# Substitutions in a minibinder against a PadR domain protein

The target was the transcription regulator PadR N-terminal domain-containing protein from Actinomycetes.

Target sequence: MVAVESQPADDTERQTQLLRGALDMCLLALLAREPAHGYELVRRMATAGFGAISYGTIYPLLTRMRRLGLVADEQQVSPTGPPRKVYALTDSGRVQLAAWQQQWTRFADTVAAVLTAPDHSPTRS

Starting binder sequence: MESIKEIVNKMLSELSEEAREEIFEFFKEFIKAPPEEQQELLAKGAKRYLKLFKKYGAKTDEDAIQLFHDIAEEVFLEYYEEDFFELQ

Predicted starting complex, target first:
Amino acid sequence: MVAVESQPADDTERQTQLLRGALDMCLLALLAREPAHGYELVRRMATAGFGAISYGTIYPLLTRMRRLGLVADEQQVSPTGPPRKVYALTDSGRVQLAAWQQQWTRFADTVAAVLTAPDHSPTRS
Amino acid sequence: MESIKEIVNKMLSELSEEAREEIFEFFKEFIKAPPEEQQELLAKGAKRYLKLFKKYGAKTDEDAIQLFHDIAEEVFLEYYEEDFFELQ
Repeated sequence: MVAVESQPADDTERQTQLLRGALDMCLLALLAREPAHGYELVRRMATAGFGAISYGTIYPLLTRMRRLGLVADEQQVSPTGPPRKVYALTDSGRVQLAAWQQQWTRFADTVAAVLTAPDHSPTRS
Repeated sequence: MESIKEIVNKMLSELSEEAREEIFEFFKEFIKAPPEEQQELLAKGAKRYLKLFKKYGAKTDEDAIQLFHDIAEEVFLEYYEEDFFELQ
């Protein structure tokens, strides 16, 4: 076994797969805090530490959440410019977010337990 | 007050067919680009279409950026949703 650092180029696909499981939850969480335009959502995800996320990823996600009734689009008045299309969480979206947050917490706890399990536990298995 | 969807549809309908094809190809490039390239394309698009966006109410760079994104979303929904995603 050679002591080689990770292959950074190959880590992009793995990182994308890991993020896929959390993107819809994080999108709803951001909207629960405040309604937002799609551009603002991309910026907020980047600021939160998820890195750059393509609009080719965000737009389909918003479309799916709207079709599922978890978000709705609204017009926000602008004093001097064009109106803004913003997304807001629905009541169903708030219920779904809470369920996903609990599911994520259980998932994360399971992974952490496996990663930190003692090597000499006598009752494992 | 006109909705963003009405503004975008009006804008696209008032363009010549050639101009409409050009803007669709630019938005295709933008939507398909890797996220690290999209910021540069956003700046190019906002600058390239600034006169058009001002005609439809944009007054600041922020207005132009937000209108660019609204157009991209409408183009995406109209022409790419079913081809681009496995939504059922």

Every structure and binding verdict here came from computational prediction, not measurement.

## 1. D70H/E73Y

Predicted binding for D70H/E73Y was weaker than for the starting design, which remained the parent sequence. In binder helix 4, His70 preserved Asp70's hydrogen bond to target His37. Glu73 had formed a salt bridge with target Lys85 and a hydrogen bond to target Tyr87. Tyr73 gave up both, and its new contacts with target Leu62, Thr63 and Arg66 apparently did not compensate.

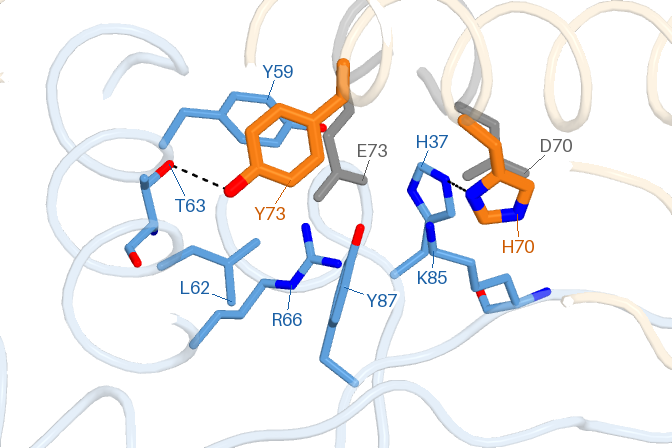
D70H/E73Y, with old side chains in gray, new ones in orange, and target residues including His37, Lys85 and Tyr87 in blue. Each close-up shows one of several predicted models, with close polar atoms joined by dashes; a bond that most other predictions lack is treated as absent in the text.

## 2. E73K/L87Y

Set against the parent sequence, E73K/L87Y was predicted to bind far more weakly. The variant could not be placed reliably on the target. Binder Leu87 had made no stable contact, so charge reversal was the likelier cause: Lys73 would bring a positive charge beside target Lys85.

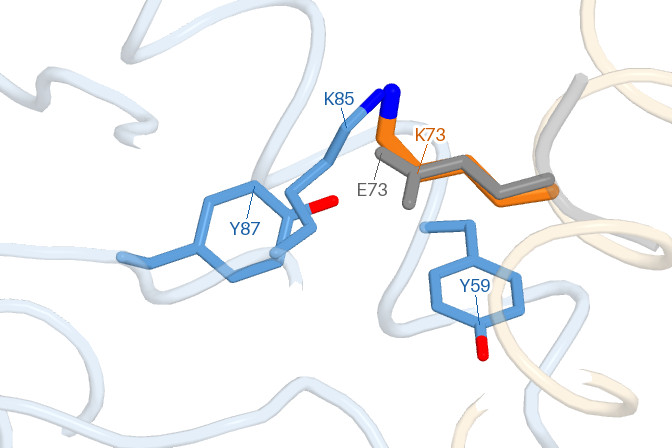
E73K with target Tyr59, Lys85 and Tyr87.

## 3. K59R/L77F

For K59R/L77F, the computed call was no real difference. In a binder loop, Arg59 still touched target Thr80 but lacked the lysine's hydrogen bond to its backbone. In helix 4, Phe77 rested against target Tyr59, whereas Leu77 had met target Thr63. Neither substitution was kept.

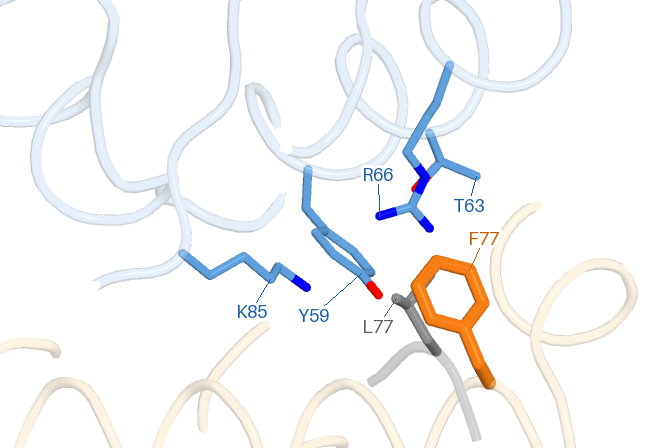
L77F with target Tyr59, Thr63, Arg66 and Lys85.

## 4. Q38V/G57S

Modelled binding for Q38V/G57S fell below that of the parent sequence. Gln38, in binder helix 3, had hydrogen-bonded to the backbone of target Tyr55, which a valine side chain cannot do. The binder's loop residue Gly57 had only grazed target Thr80 to Pro82. Without a trustworthy bound structure, the cause stayed uncertain.

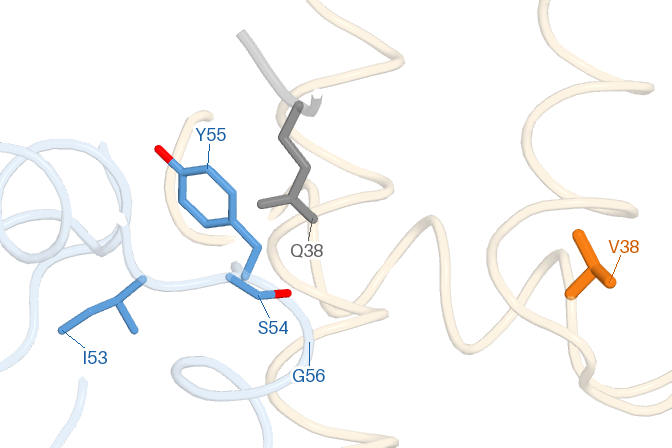
Q38V laid onto the parent's pose, with target Ile53, Ser54, Tyr55 and Gly56.

## 5. H69Q/D70G

Compared with the parent sequence, H69Q/D70G had inferior predicted binding. In binder helix 4, Gln69 retained a hydrogen bond to target Tyr59 but lost the histidine's contacts with target His37 and Tyr55. Gly70 also let go of target His37, and glycine tends to destabilize helices, so either substitution could have contributed.

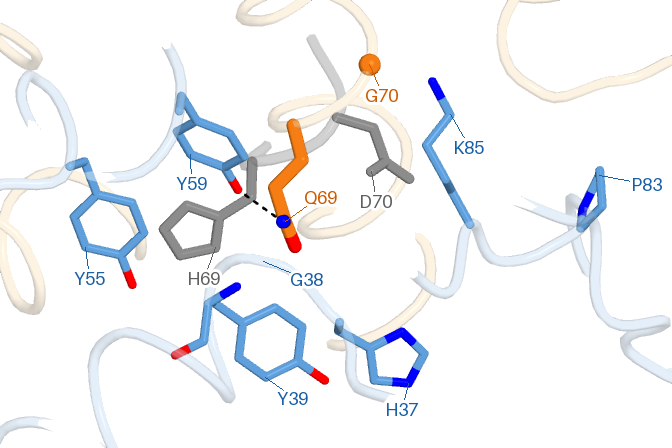
H69Q/D70G with target His37, Tyr39, Tyr55 and Tyr59.

## 6. Q38H/E74D

The prediction for Q38H/E74D was little change, and the parent sequence stood. Binder His38 lay against target Ser54 and Tyr55 without the glutamine's hydrogen bond, while the shorter Asp74 lost Glu74's salt bridge to target Lys85. Neither polar link appeared essential.

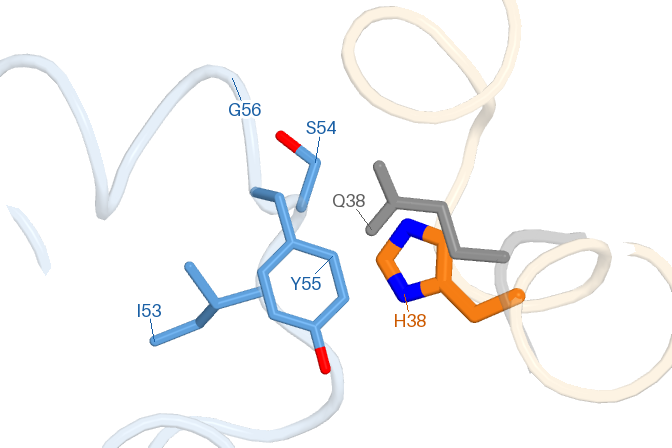
Q38H with target Ile53, Ser54, Tyr55 and Gly56.

## 7. L77E/F85Y

Predicted binding for L77E/F85Y was stronger, and the variant became the parent sequence. In binder helix 4, Leu77 and Phe85 had packed against target Thr63 and Pro60, respectively. Now Glu77 formed a salt bridge with target Arg66, and Tyr85 leaned on and hydrogen-bonded to target Arg67. Polar groups plausibly suited these arginines, although this step could not separate the two substitutions.

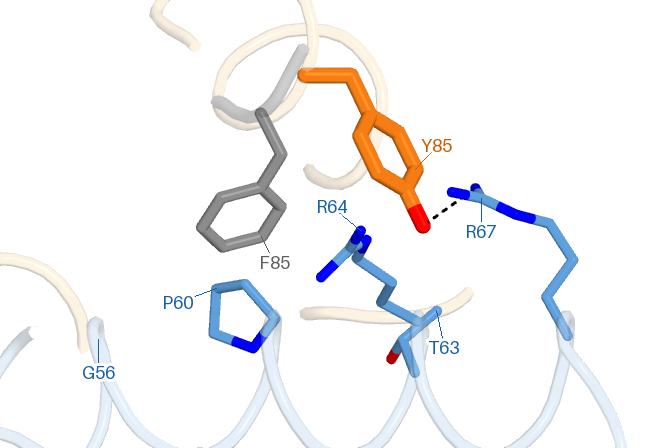
F85Y with target Pro60, Thr63, Arg64 and Arg67.

## 8. D70H/F84Y

Set against the new parent sequence, D70H/F84Y was indistinguishable in predicted binding and was not kept. Binder His70 exchanged the aspartate's hydrogen bond to target His37 for packing against target Lys85, and Tyr84 lost Phe84's contact with target Pro60. A new salt bridge between binder Asp63 and target Arg84 may have offset these losses.

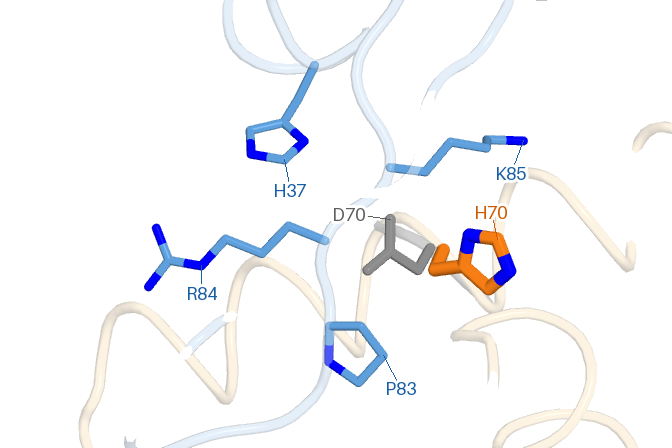
D70H with target His37, Pro83, Arg84 and Lys85.

## 9. Q38A/E73D

For Q38A/E73D, the computed call was worse. Binder Ala38 surrendered the glutamine's packing and hydrogen bonds with target Ser54 and Tyr55. Asp73 kept the salt bridge to target Lys85 but no longer reached target Tyr59 or Tyr87. Side-chain length therefore seemed to matter at one or both positions.

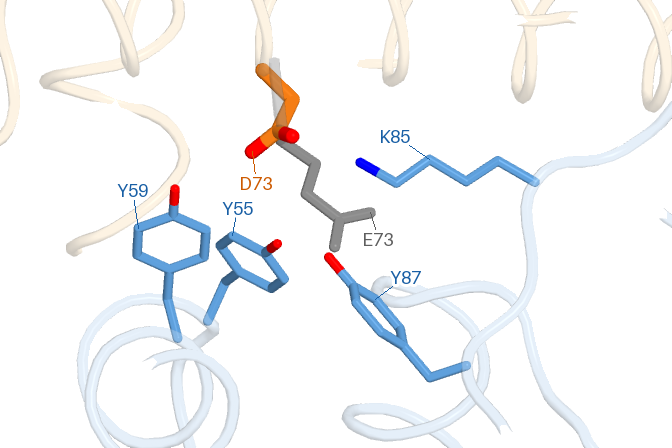
E73D with target Tyr55, Tyr59, Lys85 and Tyr87.

## 10. D63E/F84Y

Modelled binding for D63E/F84Y was level with the parent sequence, which was retained. Early in binder helix 4, Glu63 hydrogen-bonded to target Thr80, whereas Asp63 had touched target Pro82. Tyr84 sat against target Pro60 as phenylalanine had. Both conservative changes appeared to be tolerated.

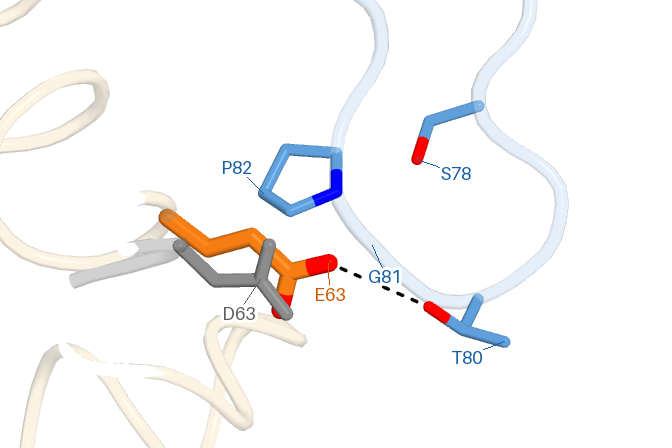
D63E with target Ser78, Thr80, Gly81 and Pro82.

## 11. E73I/F84H

Against the parent sequence, E73I/F84H was predicted to bind less well. Binder Ile73 still met target Tyr59, but its hydrocarbon side chain could not replace the glutamate's bonds to target Lys85 and Tyr87. His84 lost contact with target Pro60. That loss had been tolerated in step 8, making position 73 the stronger suspect.

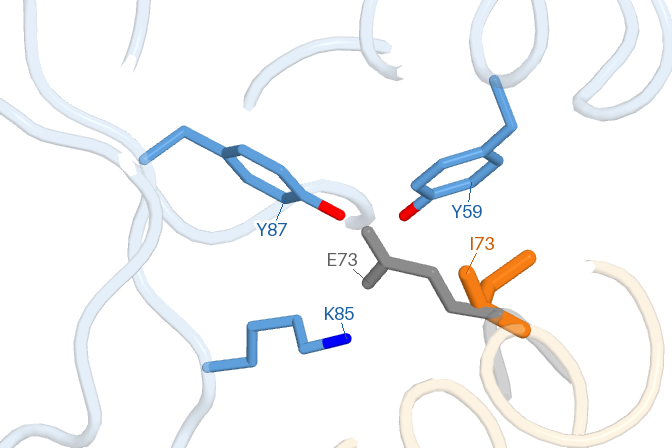
E73I with target Tyr59, Lys85 and Tyr87.

## 12. S3H/I31H

S3H/I31H was a predicted tie and was not carried forward. Binder His3 touched target Gln75 as serine had. In helix 2, His31 settled against target Tyr55 and Gly56, where isoleucine had only skimmed the surface. Binder Phe76, however, lost target Tyr59 and Pro60, perhaps cancelling any benefit.

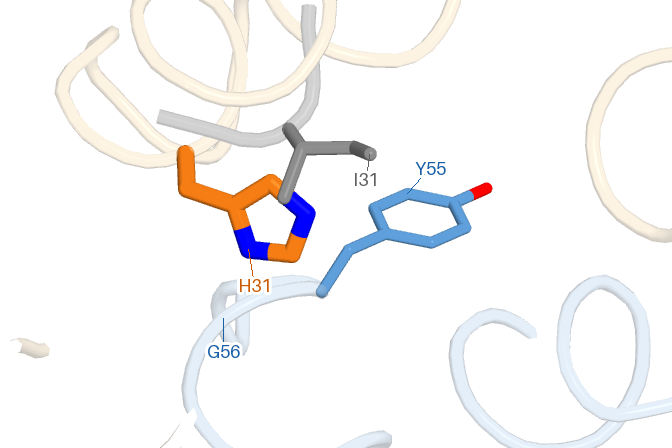
I31H with target Tyr55 and Gly56.

## 13. P35G/E77F

Expected binding strength for P35G/E77F was lower than for the parent sequence. Pro35, in binder helix 3, had nestled against the target loop from Ala52 to Ser54, which glycine hardly reached. Phe77 traded the salt bridge with target Arg66 for contact with target Thr63. Either loss could have explained the decline.

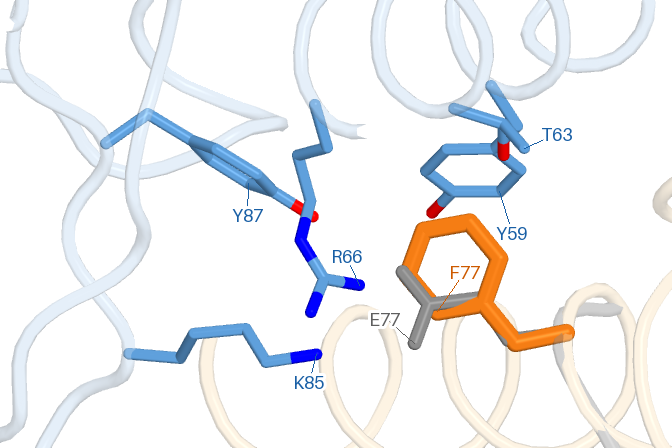
E77F with target Tyr59, Thr63, Arg66 and Lys85.

## 14. A33L/D70N

Compared with the parent sequence, A33L/D70N had far inferior predicted binding, and no dependable bound arrangement emerged. The backbone of binder loop residue Ala33 had hydrogen-bonded to target Ser54, and Asp70 had bonded to target His37. Added bulk or lost charge might have been responsible, but the contacts could not settle it.

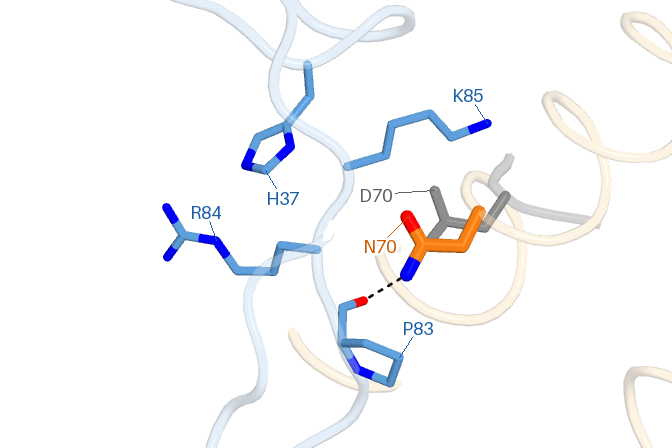
D70N with target His37, Pro83, Arg84 and Lys85.

## 15. P35A/Y85F

For P35A/Y85F, the computed call was about the same, leaving the parent sequence in place. Unlike glycine, binder Ala35 preserved the proline's packing against target Ala52 to Ser54. Phe85 lost the tyrosine's hold on target Arg67 and touched target Thr63 instead. Tolerance of this reversal suggested that Glu77 had supplied much of the gain in step 7.

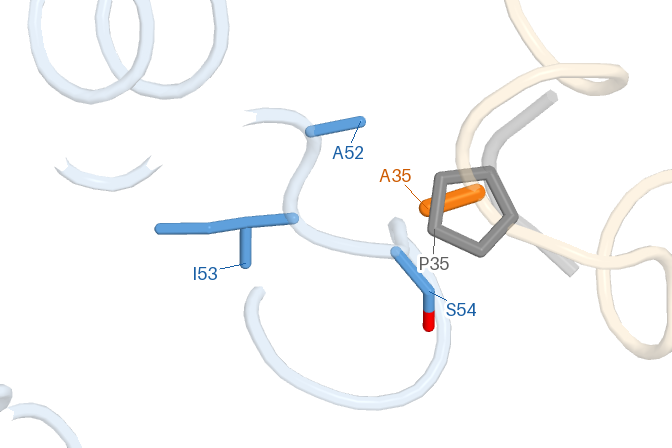
P35A with target Ala52, Ile53 and Ser54.

## 16. N9K/Q66Y

Predicted binding for N9K/Q66Y exceeded that of the parent sequence, and both substitutions were kept. In binder helix 4, Gln66 had only brushed target His37, Tyr39 and Arg84. The larger Tyr66 packed against all three and against target Glu40, to which it also hydrogen-bonded. Binder Glu62 and Asp63 gained salt bridges to target Arg84. Position 9, in helix 1, made no lasting contact before or after, so tyrosine was the likelier contributor, though it was not tested alone.

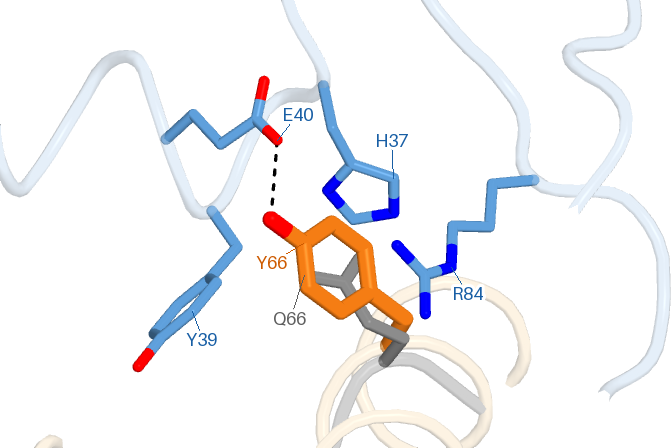
Q66Y with target His37, Tyr39, Glu40 and Arg84.

## 17. S3T/L42M

Set against the updated parent sequence, S3T/L42M showed superior predicted binding and was adopted. Local contacts explained little: binder Thr3 met target Gln75 as serine had, and Met42 in helix 3 remained, like leucine, at the edge of target Tyr39. Elsewhere, binder Ile4, Ile31 and Thr60 gained packing against target Pro82, Tyr59 and Thr80, respectively, possibly reflecting a small shift in fit.

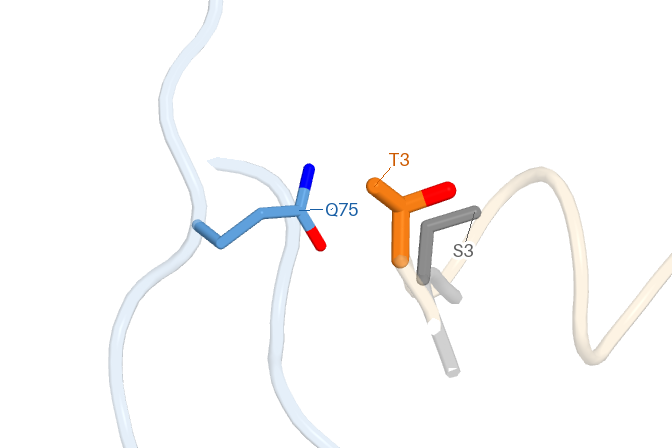
S3T with target Gln75.

## What this target wants from a binder

The best design came from step 17, carried S3T/N9K/L42M/Q66Y/L77E/F85Y, and was predicted to bind far better than the start.

Final binder sequence: METIKEIVKKMLSELSEEAREEIFEFFKEFIKAPPEEQQELMAKGAKRYLKLFKKYGAKTDEDAIYLFHDIAEEVFEEYYEEDFYELQ

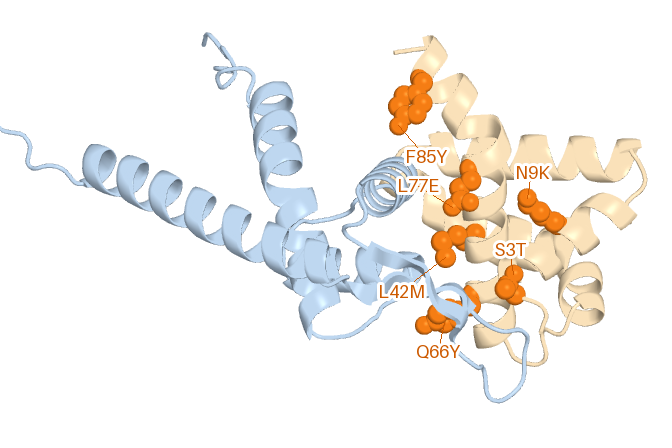
The final complex, with the target in pale blue, the binder in pale orange, and side chains that differ from the start as orange spheres.

The predictions favored a binder helix 4 that combined acidic and aromatic side chains. Glu73 had both the charge for target Lys85 and the reach for target Tyr59 and Tyr87. Glu77 paired with target Arg66 and Lys85, while Glu62 and Asp63 met target Arg84. Tyr66 covered the target patch around His37, Tyr39 and Glu40, with binder His69 and Asp70 adding hydrogen bonds nearby.

Outside that helix, binder Ile4 lay along target Pro82 to Lys85, though it was never varied. Facing target Ala52 to Tyr55, the predictions accepted proline or alanine at binder position 35 and a sizeable polar residue, glutamine or histidine, at 38.

The clearest thing to avoid was replacing Glu73, since every variant that did so had weaker predicted binding. Variants with glycine at 35, valine or alanine at 38, H69Q/D70G or especially A33L/D70N were also disfavored. Because substitutions always came in pairs, these preferences for individual positions remained inferences.